# Reading a binder against a helical repeat surface, one mutation at a time

## The surface under the binder

The surface to be covered is mostly helical, with a few loop residues at its edges. It mixes greasy and aromatic side chains with a scatter of acidic ones, so a binder must offer both oily contact and well-placed charge. It belongs to a tetratricopeptide repeat domain-containing protein from Halobacillus, and the binder is a 68-residue miniprotein. Every structure and every change in binding described here is computed, and nothing has been tested at the bench.

Target sequence: MRQIQVWLDEGEVEKARLEALDQLQHEEKSAVLNYLCAFSHDAQGMEREAIPFYEKAIEQGIQGDRRTQAYIQLGSSLRCTGKYQEAREVLEKGAREFPGNPAIQVFHAMALYNLEQSPEAVKQLLAVLGSHADSPWIKKYRKAICFYAGHLDQTW

Starting binder sequence: MAFSSGSSKAAVRKLIRQAEKFLSEKVKTPEGKKELKEFIKDLKENNYTSEEVLILQIFFQKIYLPPQ

Structure prediction before any mutation:
């Protein structure tokens, strides 16, 4: 696990992914290993393969900021692959667990837009703007949010 | 700590090279070129942690690059 983190810090995503897969053969119930495996796959454009590892990390009780990140990144991998209803369900689960997190609310609004629920999407975005514009969570995902403003309907 | 900010320079350089290659090889529209040039400038001018760089890489993949 320490070696996975070293490679990720160096941008050696493929090495991190392969090591995470190897370690999971012996520690398959590690929430942290499942999370690192998921986001290593995600970072290599293997979004479909990342999905079950994010789901396992959440199920196995990944904690802290990584739990919030797993909801957002899982929802985005689902959106990216055209699974809009599944993305909405995951992001709604995350929003129930973290009701004050504005980044989850922004990504949930994107899924609502994809599902043709634009009035509710806009309502949520205005609430975030009015109450949470300075949140560290918005800052953490700001560039992704800005990218998606011009690419809301793109899938792979 | 999940990531070390002191070692993030290698990760950000890799993402910059990937974005520059994509810009030169695949981006055809003036709007897309402007968007990617601004992204590359942002990566060069800010001190992102390695966690932040990896989040940026994930979304760069999702938005601009086809899946593997």

The binder's third helix does most of the touching. Its Leu54 and Ile58 pack on the target's Phe39, its Phe59 sits among Phe107, Tyr141 and Tyr148, and its Lys62 forms a salt bridge with Asp42. The first helix lies near the target's acidic Glu10 to Glu12 stretch, and the tail rests on Trp156. Each trial mutates the template, meaning the best design so far, and a variant replaces the template only if it is predicted to bind better.

## Around the target's Asp42 and Glu47

The opening trial combines K14R, E35N, L54E and K62E. In the template, Lys14 packs on the target's Gly11 and forms a salt bridge with Glu12, Glu35 hydrogen-bonds to His151, and Leu54 packs on Leu8 and Phe39. Lys62 pairs with Asp42, hydrogen-bonds to Ser77 and packs on Glu47, Ser76 and Cys80. Judge this variant: is binding to the target predicted to drop? Yes, by a wide margin, so the template stays. The model finds no trustworthy pose, which leaves no new contacts to read. One likely problem is that K62E brings a negative charge towards Asp42, though four mutations together can't be separated.

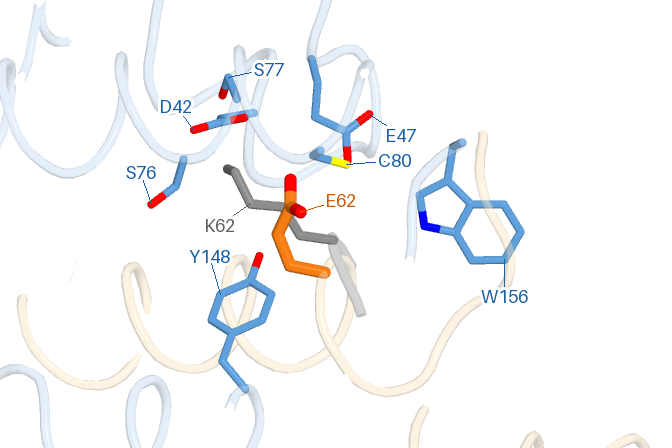
K62E, with the new side chain in orange, the old one in gray and the target's Asp42, Glu47, Ser76, Ser77, Cys80, Tyr148 and Trp156 in blue, laid onto the earlier design's pose. Each close-up shows one of several predicted models, with close polar atoms joined by dashes; the description keeps to bonds found in a majority of the models.

Next come A11S, L15V, K62R and I63T. Ala11 only grazes the target, Leu15 has no steady contact, Lys62 is as described above, and Ile63 packs on Phe147, Tyr148 and His151. Would this variant be expected to outcompete the template? Yes, plausibly it would, and all four mutations are carried forward. Ser11 now hydrogen-bonds to Glu10, and Val15 packs on Glu10 and Gly11. Arg62 forms salt bridges with both Asp42 and Glu47, while Thr63 keeps Phe147 and His151. A positive charge between two acids probably helps, but no single mutation can claim the gain.

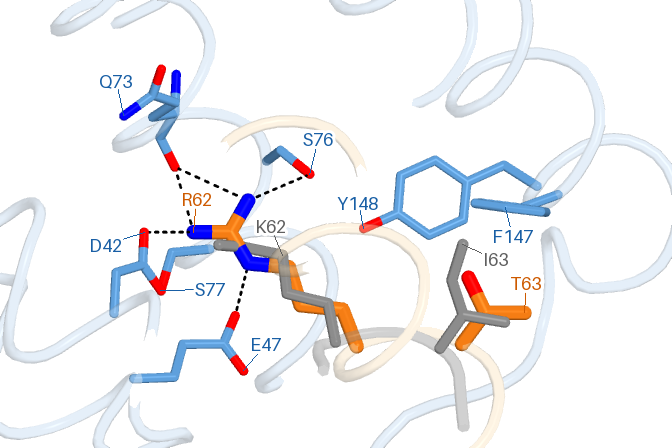
K62R and I63T, with the target's Asp42, Glu47, Gln73, Ser76, Ser77, Phe147 and Tyr148.

Now try L54E with R62M. In the new template, Leu54 packs on the target's Leu8, Val13 and Phe39, and Arg62 holds its two salt bridges. Can you tell how binding is predicted to shift, if at all? It shifts sharply downward, and the template stays. Again no reliable pose emerges. Glu54 would set a charge against a greasy patch, which may be part of the trouble, but R62M also removes a charge that had two partners.

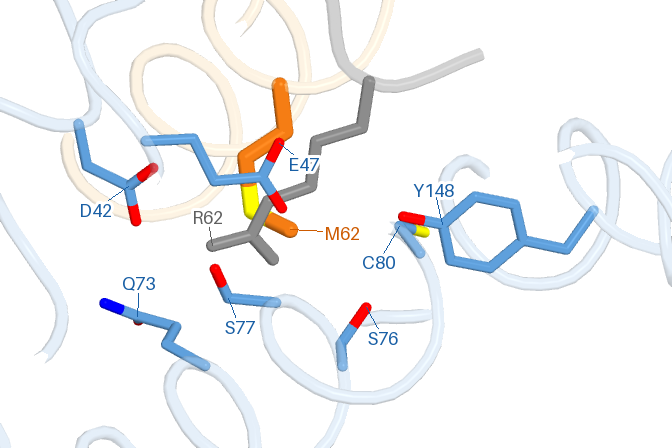
R62M laid onto the earlier design's pose, with the target's Asp42, Glu47, Gln73, Ser76, Ser77, Cys80 and Tyr148.

## The aromatic edge and the acidic stretch

This trial pairs A2N with T63H. Ala2 touches nothing steadily. Thr63 packs on the target's Phe147 and His151, and its backbone hydrogen-bonds to Gln154. Is binding predicted to drop? Yes, heavily, and the template is kept. Asn2 is as idle as Ala2. His63 packs on Phe147, Tyr148 and Trp156 and hydrogen-bonds to Tyr148, but the whole pose shifts, and Val15 and Phe22 lose their contacts. The bulkier ring probably fits poorly where a small side chain sat.

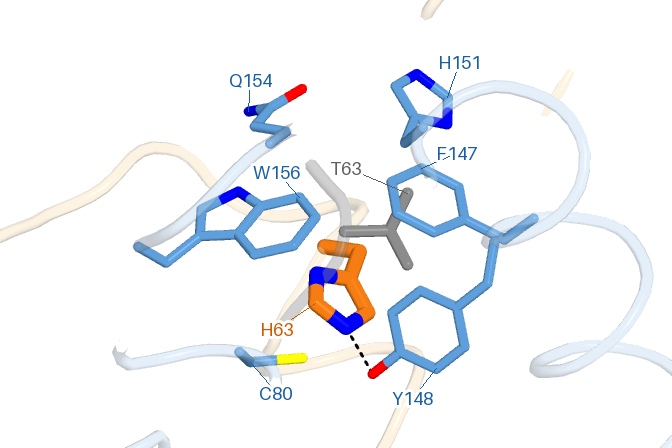
T63H, with the target's Cys80, Phe147, Tyr148, His151, Gln154 and Trp156.

Consider K14R with E52Q. Lys14 packs on Glu10 and forms salt bridges with Glu10 and Glu12, and Glu52 packs on the target's Lys140. Would this variant be expected to win against the template? Plausibly not; the two look evenly matched, so the template stays. Arg14 keeps the Glu10 salt bridge but not the one to Glu12, and Gln52 still packs on Lys140. Both mutations keep roughly the same size, and arginine keeps the charge, which may be why little changes.

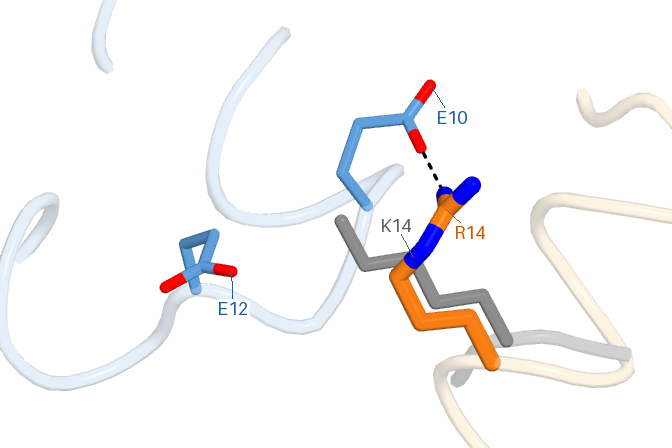
K14R, with the target's Glu10 and Glu12.

R13A and K26R come next, at two first-helix positions where neither old side chain has a steady contact with the target. How is binding predicted to shift, if at all? It shifts upward, and both mutations join the template. Yet Ala13 and Arg26 touch nothing steadily either. Elsewhere, the binder's Glu51 gains a salt bridge with the target's Arg66, and Ile55 packs on Gln69. The contacts don't show how the mutations would cause this, so the gain is best left unexplained.

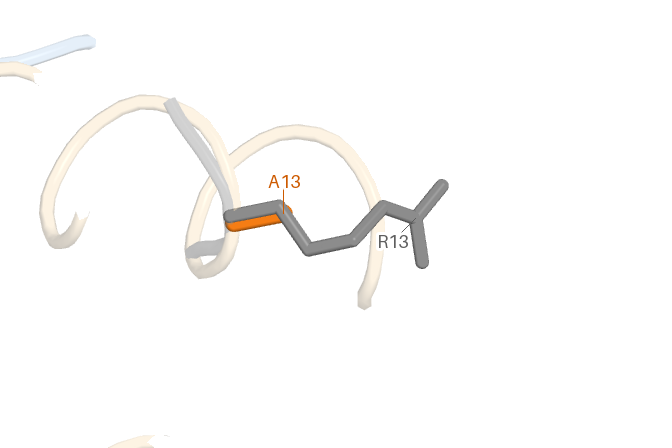
R13A, with no target residue close enough to be drawn.

What of V15Q with F60N? Val15 packs on the target's Glu10 and Gly11, and Phe60 packs on Phe147. Is binding predicted to drop? Yes, by a large amount, and the template stands. Gln15 keeps its neighbors and adds Asp9, but Asn60 merely grazes Lys143, and the binder's Phe39 also leaves the target's Phe147. A small polar side chain probably can't replace an aromatic one here, though the two mutations came together.

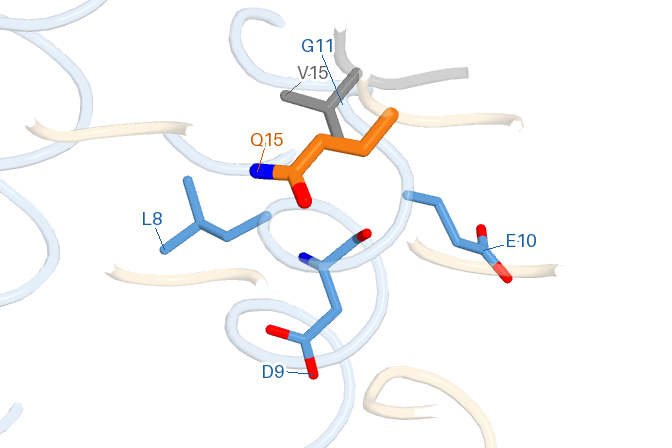
V15Q, with the target's Leu8, Asp9, Glu10 and Gly11.

The same phenylalanine changes again in F60E, alongside Q68L. Phe60 packs on Phe147, and Gln68 packs on Gly45. Would this variant be expected to outcompete the template? No, plausibly it would lose, and badly; the template remains. Glu60 does gain a salt bridge with Lys143, and Leu68 moves to Thr155 and Trp156. But the binder's Phe39 again comes away from Phe147. The new charge pair seemingly doesn't repay the lost aromatic packing, although Q68L may contribute.

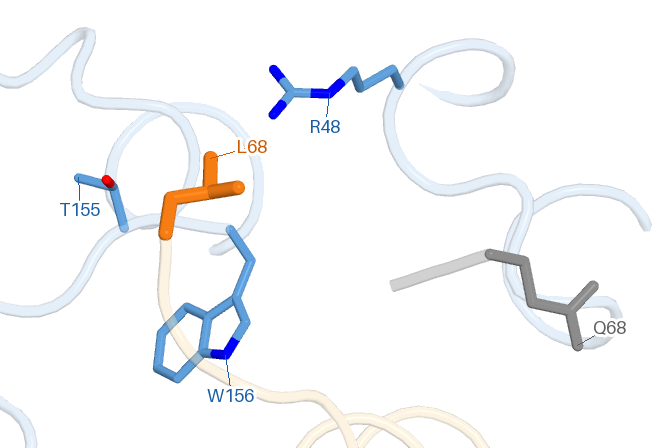
Q68L, with the old binder laid onto the new pose and the target's Arg48, Thr155 and Trp156.

Back on the acidic stretch, S5T is paired with K14E. Ser5 grazes Asp9, while Lys14 packs on Glu10 and forms a salt bridge with Glu12. How is binding predicted to shift, if at all? It doesn't, and the template is unchanged. Thr5 has no steady contact, and Glu14 only grazes Glu10. A negative charge beside two acids might be expected to hurt, so position 14 probably contributes little.

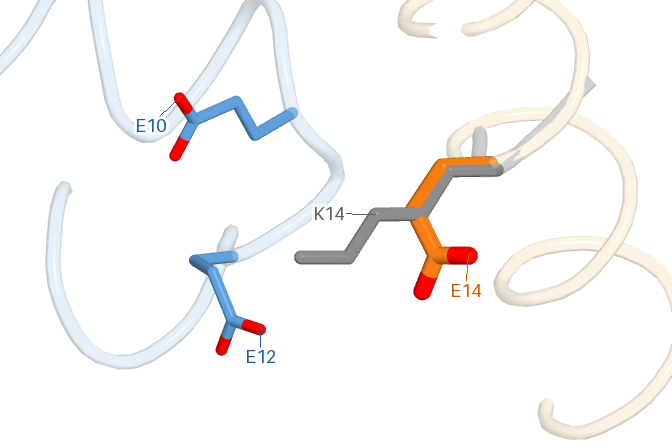
K14E, with the target's Glu10 and Glu12.

## Along the third helix

Histidine returns at position 63, now with F22Y. Phe22 packs on the target's Gln44, and Thr63 holds Phe147, His151 and, through its backbone, Gln154. Is binding predicted to drop? Yes, by a wide margin, and the template stays. Tyr22 keeps its packing and adds a hydrogen bond to the backbone of Gln44, but His63 keeps only Phe147. The larger ring again looks like a poor fit, though F22Y isn't ruled out.

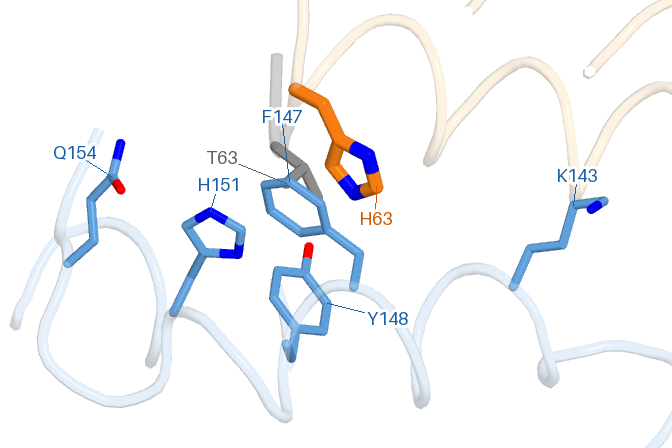
T63H, with the target's Lys143, Phe147, Tyr148, His151 and Gln154.

I58E is combined with P67A. Ile58 packs on the target's Phe39, Asp42 and Ala43, and Pro67 packs on Trp156. Would this variant be expected to beat the template? No, plausibly it would lose by a lot, and it is set aside. The model offers no dependable pose. Glu58 would bring a negative charge close to Asp42, a likely source of trouble, though P67A was changed too.

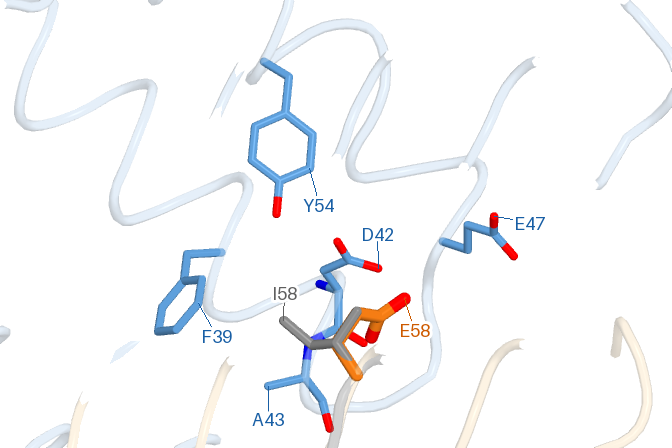
I58E laid onto the earlier design's pose, with the target's Phe39, Asp42, Ala43, Glu47 and Tyr54.

Four mutations follow: F59L, R62K, T63V and Y64F. Phe59 packs on Gln73, Ser76, Phe107, Tyr141, Ala144 and Tyr148. Arg62 bridges Asp42 and Glu47, Thr63 holds Phe147 and His151, and so does Tyr64. How is binding predicted to shift, if at all? It stays level, so the template is kept. Leu59 gives up Ser76 and Phe107 but keeps the rest. Lys62 holds both salt bridges, Val63 packs on Tyr148 and His151, and Phe64 keeps both of its partners. Each mutation roughly preserves size or character, which probably explains the calm.

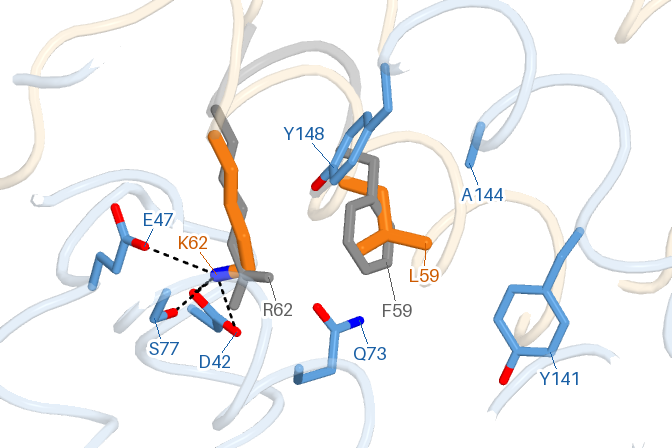
R62K and F59L, with the target's Asp42, Glu47, Gln73, Ser77, Tyr141, Ala144 and Tyr148.

R62K now appears with Q57L. Gln57 hydrogen-bonds to the backbone of the target's Ala43, and Arg62 has its two salt bridges. Is binding predicted to drop? No, it climbs, and both mutations enter the template. Leu57 merely grazes Ala43. Lys62 keeps both salt bridges, packs on Ser76 and hydrogen-bonds to Ser77. The hydrogen bond at position 57 evidently isn't essential, but the contacts don't make clear where the gain comes from.

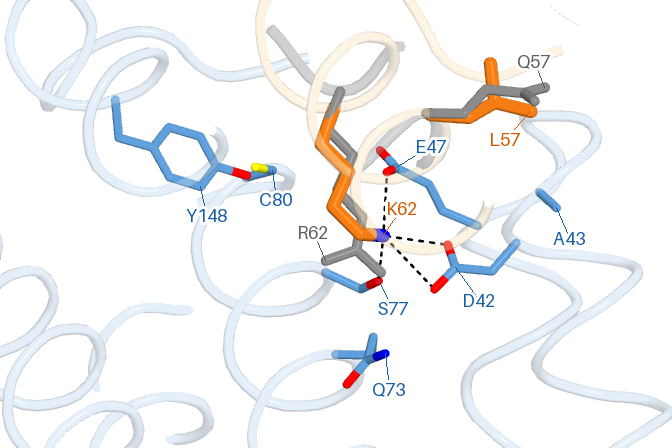
R62K and Q57L, with the target's Asp42, Ala43, Glu47, Gln73, Ser77, Cys80 and Tyr148.

## The Leu8 and Phe39 patch and its neighbors

F22L and L54Q arrive together. Phe22 packs on Gln44, and Leu54 packs on the target's Leu8 and Phe39. Would this variant be expected to outcompete the template? No, plausibly it would lose, and the template stays. Leu22 only grazes Ala43 and Gln44. Gln54 still packs on Phe39 and hydrogen-bonds to the backbone of Leu8. A polar side chain probably suits this greasy patch less well, though F22L may share the blame.

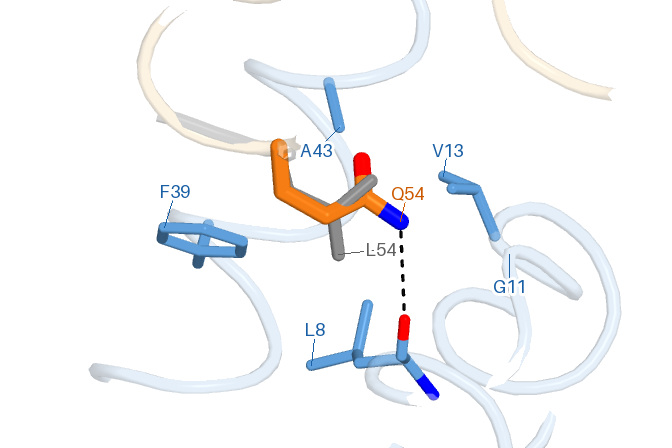
L54Q, with the target's Leu8, Gly11, Val13, Phe39 and Ala43.

Next, I55Q, Q61Y, P66T and P67T. Ile55 packs on the target's Phe39 and Tyr141, and Gln61 hydrogen-bonds to the backbone of Ala43 and Gly45. Pro66 packs on Trp156, and Pro67 on Glu47 and Trp156. How is binding predicted to shift, if at all? It shifts far downward, leaving the template in place. Gln55 hydrogen-bonds to Gln73 and Tyr141 but loses Phe39. Tyr61 packs on Gln44 and Gly45 without the old hydrogen bonds, Thr66 stays on Trp156, and Thr67 has no steady contact. Lost greasy contact is a likely factor, but the mutations can't be untangled.

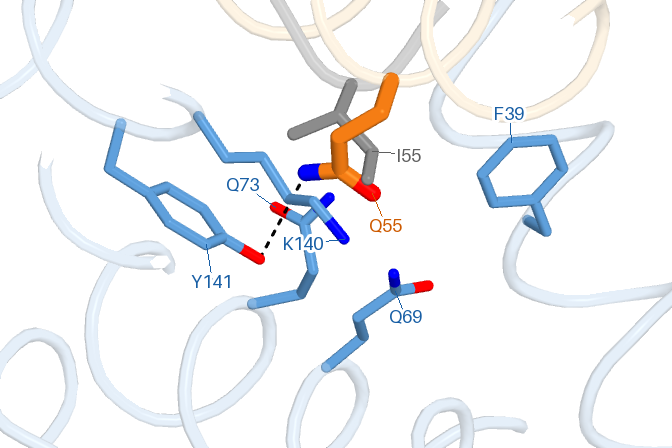
I55Q, with the target's Phe39, Gln69, Gln73, Lys140 and Tyr141.

L56F is tried with I58G. Leu56 packs on Lys143, and Ile58 on Phe39, Asp42 and Ala43. Is binding predicted to drop? Yes, steeply, and the template holds. Phe56 adds Lys140 to its contacts, but Gly58 barely reaches Asp42 and Ala43 and loses Phe39, and the pose shifts. Glycine has no side chain to fill the space isoleucine occupied, which probably matters, though L56F can't be excluded.

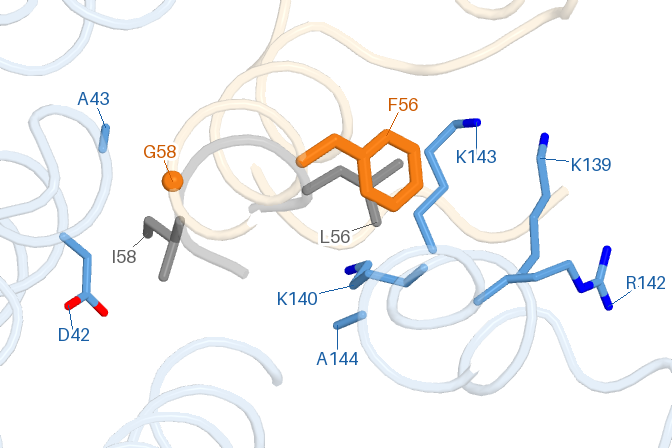
L56F and I58G, with the target's Asp42, Ala43, Lys139, Lys140, Arg142, Lys143 and Ala144.

Now F22H, F39L, E51L and L54E. Phe22 packs on Gln44, the binder's Phe39 on Phe147, and Leu54 on the target's Leu8 and Phe39, while Glu51 only grazes its neighbors. Would this variant be expected to win against the template? No, plausibly it would lose heavily, and it goes no further. No credible pose appears. Glu54 once more sets a charge against greasy residues, a probable but unproven cause among four mutations.

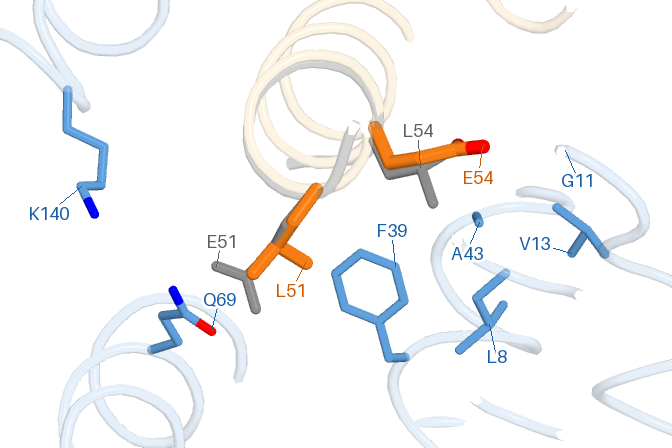
L54E and E51L, with the target's Leu8, Gly11, Val13, Phe39, Ala43, Gln69 and Lys140.

Finally, Q18N with Y64I. Gln18 packs on Gly11 and hydrogen-bonds to Glu12, and Tyr64 packs on Phe147 and His151. How is binding predicted to shift, if at all? It shifts downward, and the template stays. Asn18 still packs on Gly11 and now hydrogen-bonds to the backbone of Glu10 and Gly11, but Ile64 has no steady contact. The missing aromatic ring is the likelier reason, since Phe64 kept both contacts in a variant that held level.

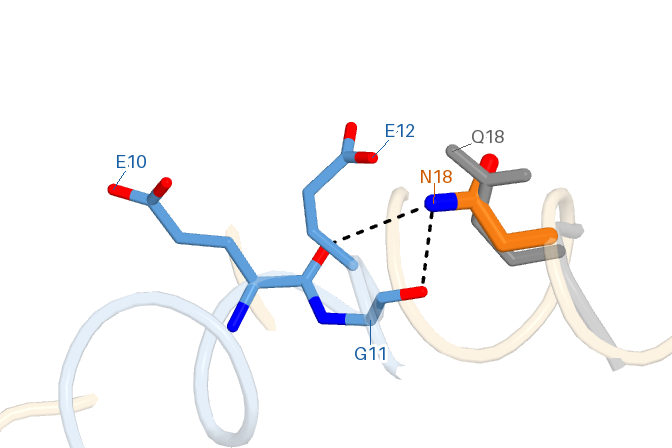
Q18N, with the target's Glu10, Gly11 and Glu12.

## What this target wants from a binder

The best design overall is the template that gained Q57L and R62K. Against the start it carries A11S, R13A, L15V, K26R, Q57L and I63T, with lysine restored at position 62, and its predicted improvement is large.

Final binder sequence: MAFSSGSSKASVAKVIRQAEKFLSERVKTPEGKKELKEFIKDLKENNYTSEEVLILLIFFQKTYLPPQ

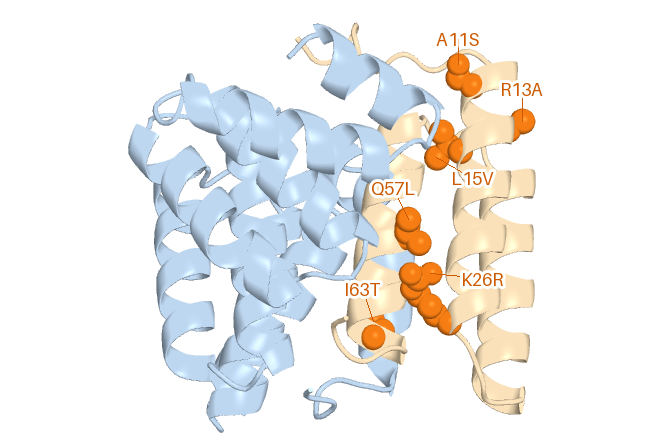
The whole final complex, with the target in pale blue, the binder in pale orange and the side chains that differ from the start as orange spheres.

The predictions favor a third helix that is greasy where it meets the target's Phe39 and positive where it meets Asp42 and Glu47. Position 62 wants a positive charge: lysine and arginine both serve, while glutamate and methionine appear only in variants that fall far behind. Positions 54 and 58 favor leucine and isoleucine. Glutamate at either, glutamine at 54 and glycine at 58 all accompany losses, though never alone. Position 59 accepts phenylalanine or leucine.

Towards Phe147, the predictions favor aromatic side chains at 60 and 64, and something compact, such as threonine or valine, at 63. Histidine at 63 fares badly both times, each time with a partner mutation. The prolines at 66 and 67 rest on Trp156, but their replacements came only in crowded variants, so their worth remains open.

The acidic stretch is more forgiving than it looks. Position 14 tolerates even a reversed charge, and valine at 15 makes contacts that the original leucine lacked. What to avoid, then, is charge against the greasy patch, negative charge near Asp42, and the loss of aromatic packing on Phe147. The gains that came with R13A, K26R and Q57L are a reminder that contacts alone don't explain every prediction.